Evasin-1 is a chemokine-binding protein from the tick Rhipicephalus sanguineus. The site considered here combines several strands with neighboring loops and an acidic N-terminal segment.

Target sequence: EDDEDYGDLGGCPFLVAENKTGYPTIVACKQDCNGTTETAPNGTRCFSIGDEGLRRMTANLPYDCPLGQCSNGDCIPKETYEVCYRRNWRDKKN

Starting binder, a nanobody: QVQLQESGGGLVQPGGSLRLSCAASGFERITVVASWVRQAPGEGREWVSDIWKSMLDKFYADSVKGRFTIARDNVKNTLYLLMDSLKSDDTAVYYCARRMYRVSWKWYAWHHWGQGTQVTVSS

Folding the sequences together gives this model.
């Protein structure tokens, strides 16, 4: 219970990978939410692995994740890498 | 409800400095990432900077790196953006934002833009 953050679902949740301290970086710059599409502000840090890339990662193992910048809903690679983790969390019961 | 109130904008000459402030209730309870985003006239929103709850992880857009400094005061629940060496391209409305995610899933949403504070850099 180190993090008790109960998000407002009025926004559009983006999937994230975390660095070693838990800082979240999105893995896609666009999300489709309840019939609308939300894009991250231009320049936002992103990993160019996508939602599917995140889901394929083994939880809690370090990966060299390709860093990019969001541009009009696309994560444009910067040809640099940062270590990132997929954290294995469950949805709330019911 | 979290309310966000930006202040500290104004008219400044190129090379000048400004300090933006964002007073927000609930930053410690609701938001683990605090952000500055800006929007110039006729343009989309541009991410400027993030600060993690630890205050050790700070991240900047390439366009402001080395000139801007993000800080947060968790006692006062206030976010700051220290802007040095301002250029005309920095002219925009600056918004603070919070990002929220669920403990049970690791994701977050872009939430809550305040009214913004205008920064104008003119020669």
């Amino acid at each position: 219970e180190d993090d008790e953050d109960y998000g407002d679902l009025g926004g559009c949740p983006f999937l994230v990978a975390e660095n070693k301290t838990g800082y979240p970086t999105i893995v896609a710059c666009k999300q489709d939410c309840n019939g609308t599409t939300e894009t991250a502000p231009n320049g936002t840090r992103c990993f160019s692995i996508g939602d599917e890339g995140l889901r394929r990662m083994t939880a809690n193992l370090p990966y060299d994740c390709p860093l990019g910048q969001c541009s009009n809903g696309d994560c444009i690679p910067k040809e640099t890498y940062e270590v990132c983790y997929r954290r294995n969390w469950r949805d709330k019961k019911n | 409800q979290v309310q966000l109130q930006e202040s500290g904008g104004g008219l400044v000459q190129p090379g000048g400095s400004l300090r933006l402030s964002c007073a927000a209730s609930g930053f410690e309870r609701i938001t683990v990432v605090a952000s500055w985003v800006r929007q110039a006239p006729g343009e989309g929103r541009e991410w400027v900077s993030d600060i993690w709850k630890s205050m050790l992880d700070k991240f900047y857009a390439d366009s402001v790196k080395g000139r801007f400094t993000i800080a947060r005061d968790n006692v006062k629940n206030t976010l700051y953006l220290l802007m040095d060496s301002l250029k005309s391209d920095d002219t925009a409305v600056y918004y603070c934002a919070r990002r929220m995610y669920r403990v049970s899933w690791k994701w977050y949403a872009w939430h809550h833009w305040g009214q913004g504070t205008q920064v104008t850099v003119s020669s």

All structures and effects below come from a computational model and remain unverified by experiment. Numbering runs sequentially along each chain and follows no antibody scheme.

At the start, binder V33, D50, W52 and F59 gather around target Y23, while framework residues V37, R45 and W47 meet target P41 through R45. Each mutant is built on the template, meaning the best design so far.

We begin with K106N in CDR3, where the lysine only grazes target L15. The sequence containing K106N is predicted to bind more loosely. The asparagine hydrogen-bonds to the backbones of target V16 and R87, but the binder shifts and its W52 loses hydrogen bonds to target T21. The new bonds may not repay that rearrangement.

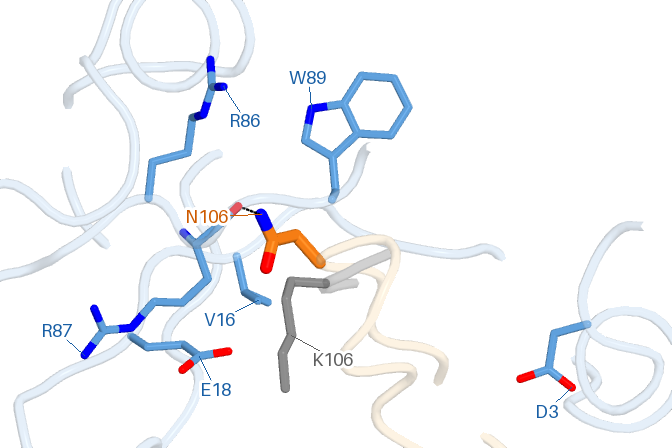
K106N near target V16 and R87, with the old side chain gray, the new one orange and target residues blue. The close-ups each come from a single predicted structure, whose polar contacts are dashed; the text goes by what most predictions agree on, which may be fewer bonds.

Y108A removes a CDR3 ring that brushes target C12, P13 and F14. This variant should bind about as well as the template. In a shifted pose, the alanine forms a backbone hydrogen bond with target F14, suggesting that this position can engage the strand without a ring.

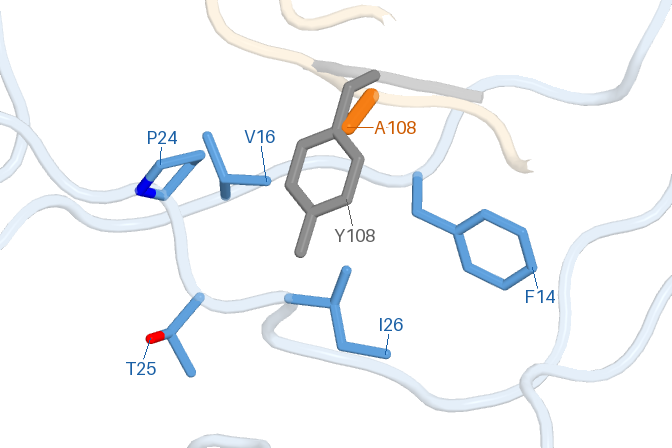
Y108A beside target F14, V16 and I26.

W52L replaces a CDR2 tryptophan that hydrogen-bonds to target T21 and lies against G22, Y23 and P24. Its predicted effect on binding is unfavorable. The pose moves, and leucine keeps only the contact with target Y23, probably because it lacks the indole's broad face and hydrogen-bond donor.

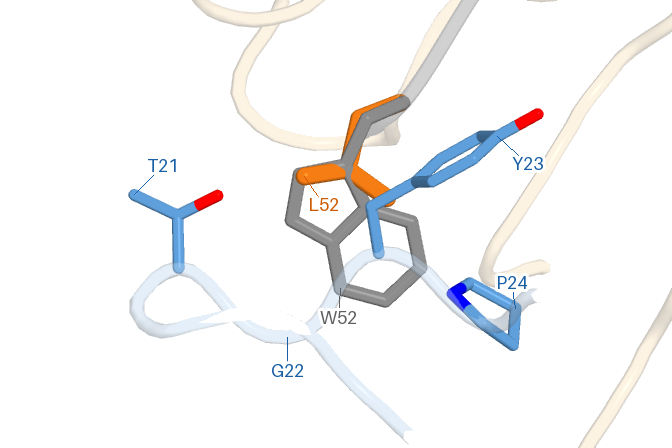
W52L beside target T21 through P24.

The binder is next changed by S104R, at a CDR3 serine lightly touching target R90 and D91. What follows in the model is probably impaired binding. Arginine forms salt bridges with target D2 and D3 but sits near the positive K93, and binder V37 and R45 lose their packing against target P41. Repulsion and displacement may outweigh the new charge pairs.

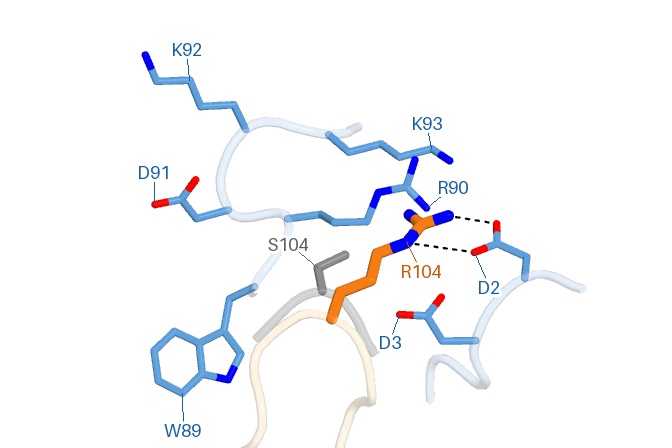
S104R among target D2, D3, R90 and K93.

W107A trims a CDR3 tryptophan that skims target P13 through V16. Here's the predicted takeaway: binding holds steady. The pose shifts and alanine rests against target P13, so the large ring apparently adds little.

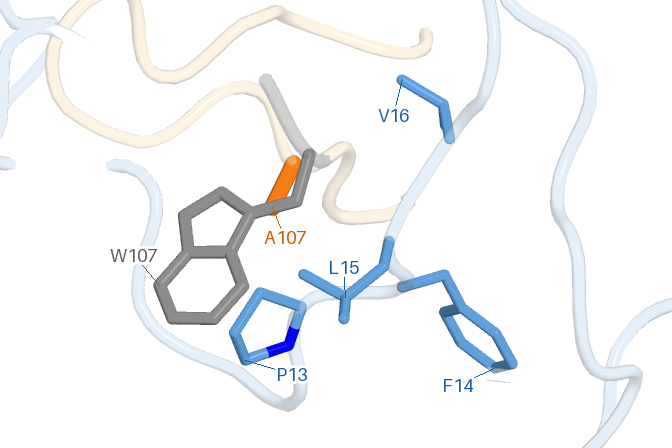
W107A along target P13 through V16.

W107G removes that same lightly engaged side chain altogether. In simulations of the complex, this variant binds about as favorably as the template. Glycine stays in faint contact with target P13, F14 and L15, again suggesting that the side chain is dispensable.

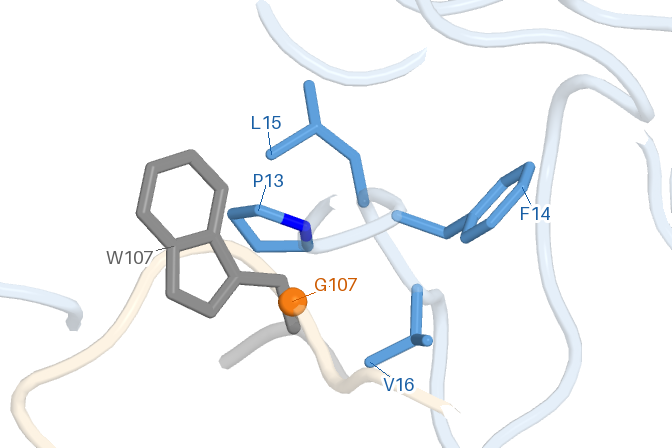
W107G along target P13 through V16.

V33I enlarges a CDR1 residue resting on target Y23 and P24. The sequence containing V33I is predicted to bind with essentially unchanged tightness. Isoleucine meets the same partners, so its extra carbon seems to find nothing new. The starting design remains the template.

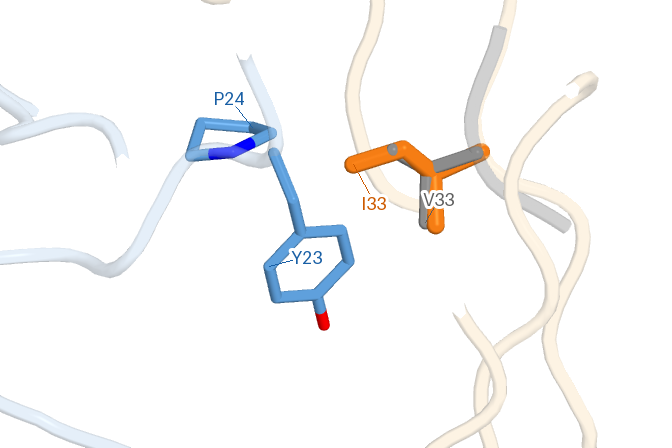
V33I against target Y23 and P24.

Now consider W105E, Y108I and A109K together in CDR3. Beforehand, the tryptophan contacts target D91, while the tyrosine and alanine hover at the edge of target G11 through F14. This variant should bind more tightly than the template, and all three mutations carry forward.

Binder I108 pairs its backbone with target F14 and leans on V16. Binder K109 lies along target G11, C12 and P13, hydrogen-bonding to the G11 backbone, while the new glutamate has no stable partner. A closer fit along this stretch plausibly explains the gain, though no single mutation can take the credit.

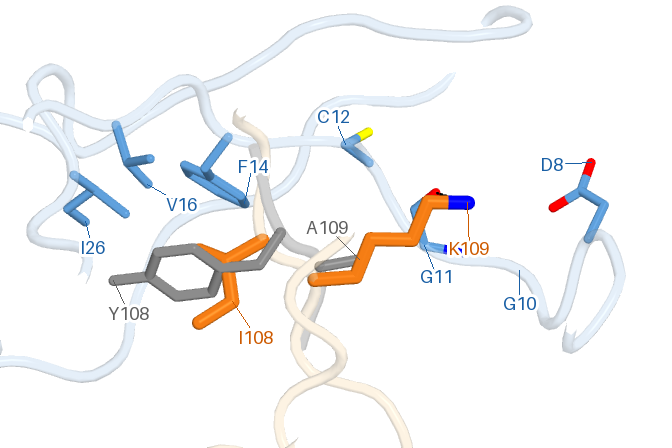
Y108I and A109K near target G11, C12, F14 and V16.

R29L replaces a CDR1 arginine that now makes a salt bridge with target E4 and a hydrogen bond with Y6. Its predicted effect on binding is null. Leucine finds no lasting contact. The arginine's bonds may be worth little because water competes for exposed polar groups.

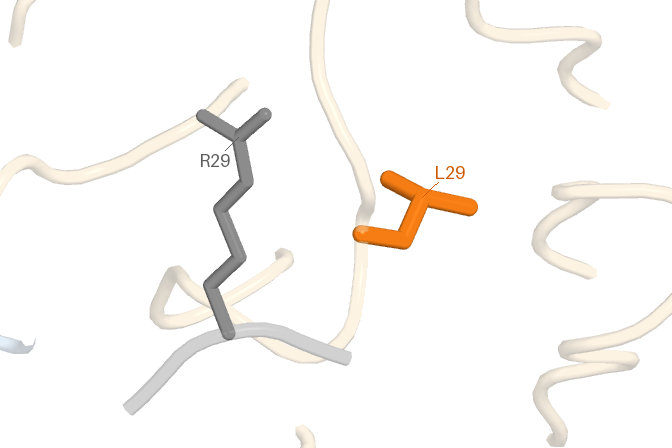
R29L with the old binder overlaid on the new pose, and no target residue near enough to draw.

The binder is changed by W110V, shrinking a CDR3 residue that sits against target P41. The model shows no net effect on binding. Valine makes no consistent contact, so either the ring contributes little or new contacts elsewhere, such as binder I30 with target Y6, compensate.

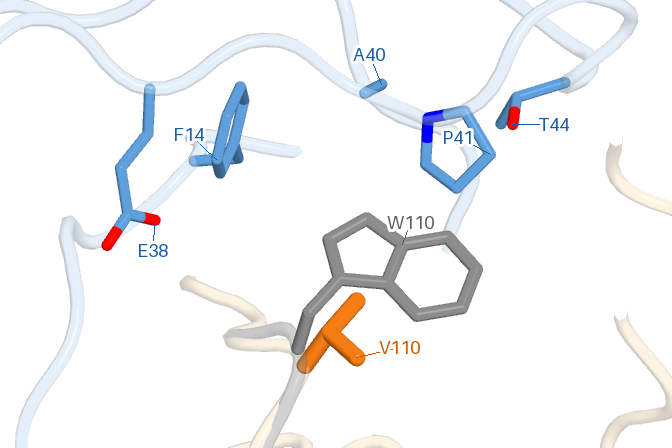
W110V near target A40, P41 and T44.

K106G removes a lysine that, in this template, forms a salt bridge with target E18, touches R87 and W89, and pairs its backbone with V16. Here's the predicted takeaway: binding improves, and G106 joins the template. Only the backbone bond to target V16 survives at this position. The contacts alone do not explain the gain, but glycine's flexibility may let the loop meet the strand with less strain.

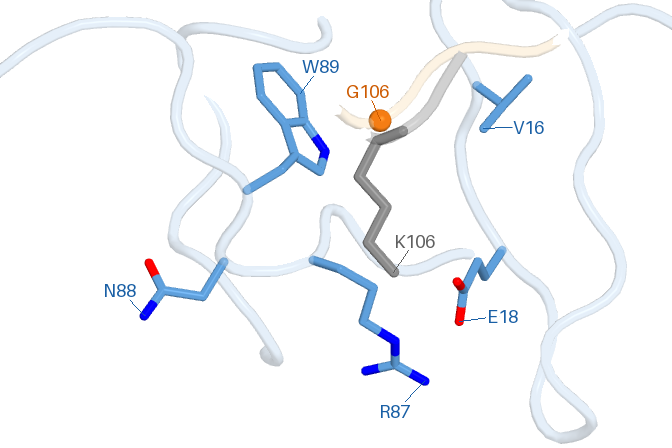
K106G near target V16, E18, R87 and W89.

W110Y exchanges the ring lying on target P41 for a smaller one. In simulations, this variant binds about as favorably as the template. Tyrosine keeps that contact, consistent with either aromatic face suiting a proline.

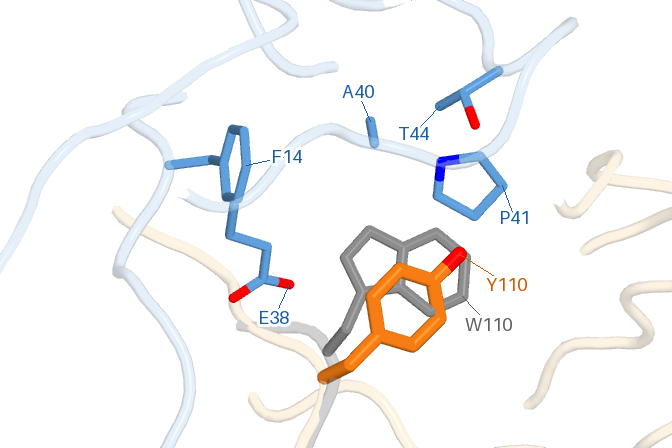
W110Y near target F14, A40 and P41.

The next mutant combines V33I with the CDR3 mutations M100R and V103K. Binder V33 touches target P24, the methionine lies against target E4 and Y6, and binder V103 grazes target E18 and W89. The sequence containing all three is predicted to bind with much the same tightness.

Isoleucine adds contact with target Y23, while arginine and lysine form salt bridges with target D5 and E18, respectively. The lysine also approaches target R87, so repulsion and the cost of shedding water may cancel the gains. None of the three is kept.

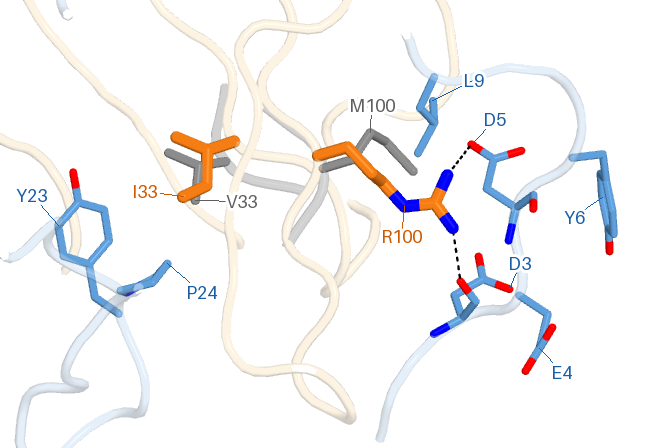
M100R and V33I with target D3, D5, Y23 and P24.

H111V replaces a CDR3 histidine resting against target L9. This variant should bind slightly more tightly than the template, and it carries forward. Valine hardly reaches target G10, but binder R29, V32 and W52 gain polar bonds to target E1, D3 and T21, respectively. The smaller residue may let the surrounding interface settle.

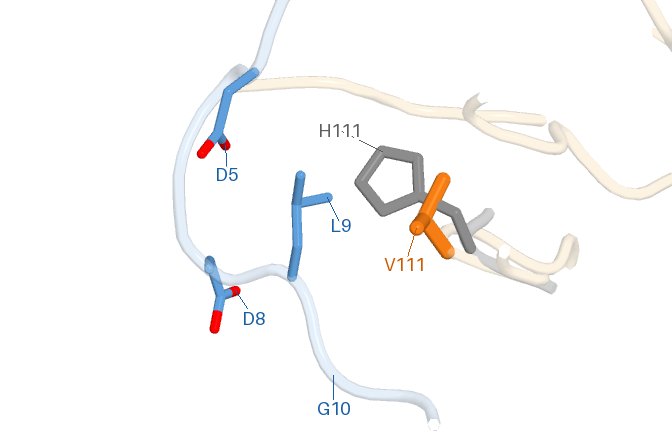
H111V near target D8, L9 and G10.

W110Y returns on this new template, where the tryptophan still meets target P41. Its predicted effect is again null. Tyrosine preserves the contact, and the position appears just as tolerant beside binder V111.

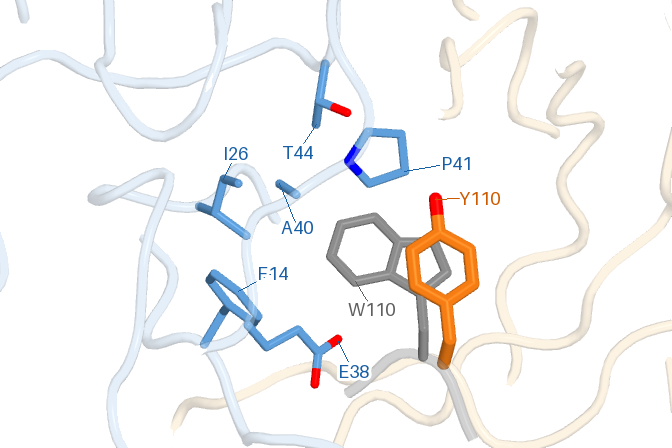
W110Y with target I26, P41 and T44.

The binder is changed by Y101V in CDR3. This tyrosine lies against target V16, E18 and P24, hydrogen-bonds to E18, and holds D3 through its backbone. What follows is a slight predicted impairment. Valine retains the contacts with target D3 and P24 but loses V16 and E18, probably because it is too short and has no hydroxyl.

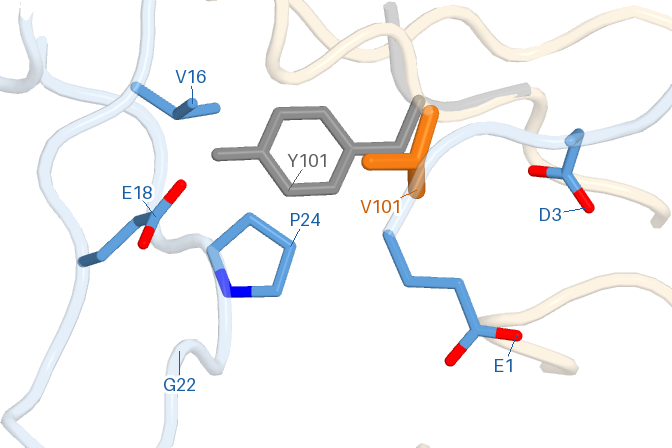
Y101V among target D3, V16, E18 and P24.

Take E105R, G106N and K109R together. In the template, the glutamate pairs with target K92, the glycine bonds to the backbone of target V16, and the lysine lines target G11 through P13. Here's the predicted takeaway: binding deteriorates.

Both arginines engage target Y6, and asparagine keeps the bond to target V16 while adding one to the R87 backbone. Losing the salt bridge, the lysine's packing or glycine's flexibility could each be responsible, and this mutant cannot separate them.

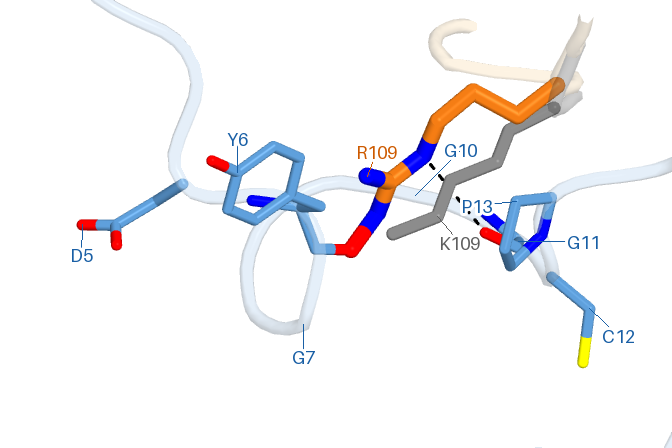
K109R near target Y6, G11, C12 and P13.

G26W puts a large ring on a CDR1 position that scarcely meets target Y6. In simulations, this variant binds about as favorably as the template and is not kept. Tryptophan finds no stable partner, suggesting that the position lies outside the working interface.

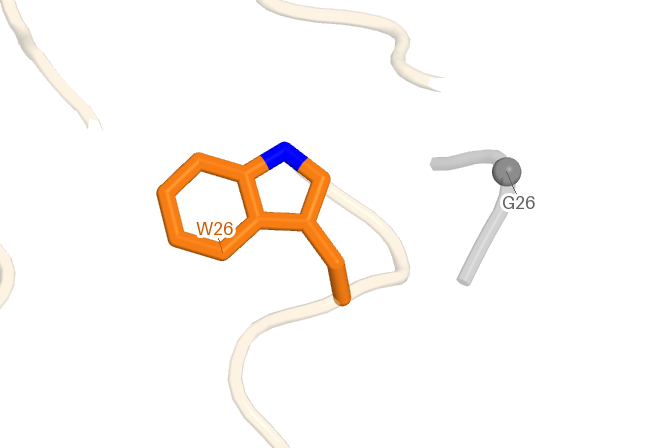
G26W with the old binder overlaid on the new pose, and no target residue within drawing range.

The best design overall carries W105E, K106G, Y108I, A109K and H111V. It is predicted to bind far better than the start, and its interface is modelled with confidence.

Final sequence: QVQLQESGGGLVQPGGSLRLSCAASGFERITVVASWVRQAPGEGREWVSDIWKSMLDKFYADSVKGRFTIARDNVKNTLYLLMDSLKSDDTAVYYCARRMYRVSEGWIKWVHWGQGTQVTVSS

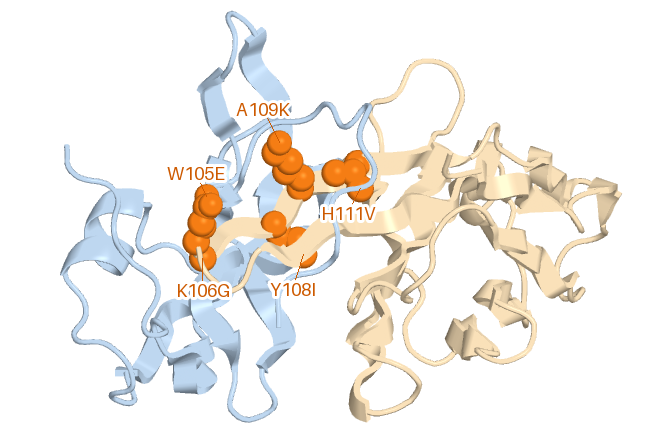
The final complex, with the target pale blue, the binder pale orange and side chains that differ from the start as orange spheres.

What, then, does Evasin-1 want from a binder? The predictions favor large aromatics that can also hydrogen-bond at two binder positions: W52 across target T21 through P24, and Y101 reaching target V16 and E18. The framework contacts around target P41 and N42 are present in both the starting and final designs, though those binder residues are never mutated.

Along target G11 through V16, the predictions favor a CDR3 that pairs backbone to backbone, with flexible glycine at 106 and, as a set, acidic E105, hydrophobic I108 and long, basic K109. A compact valine at binder position 111 helps slightly, while positions 26, 29, 33, 107 and 110 tolerate the substitutions tried.

The predictions argue against smaller aliphatic residues at binder positions 52 and 101, asparagine at 106, and probably arginine at 104. Although the target's N-terminus is acidic, adding positive charge to pair with it brings no reliable gain in predicted binding.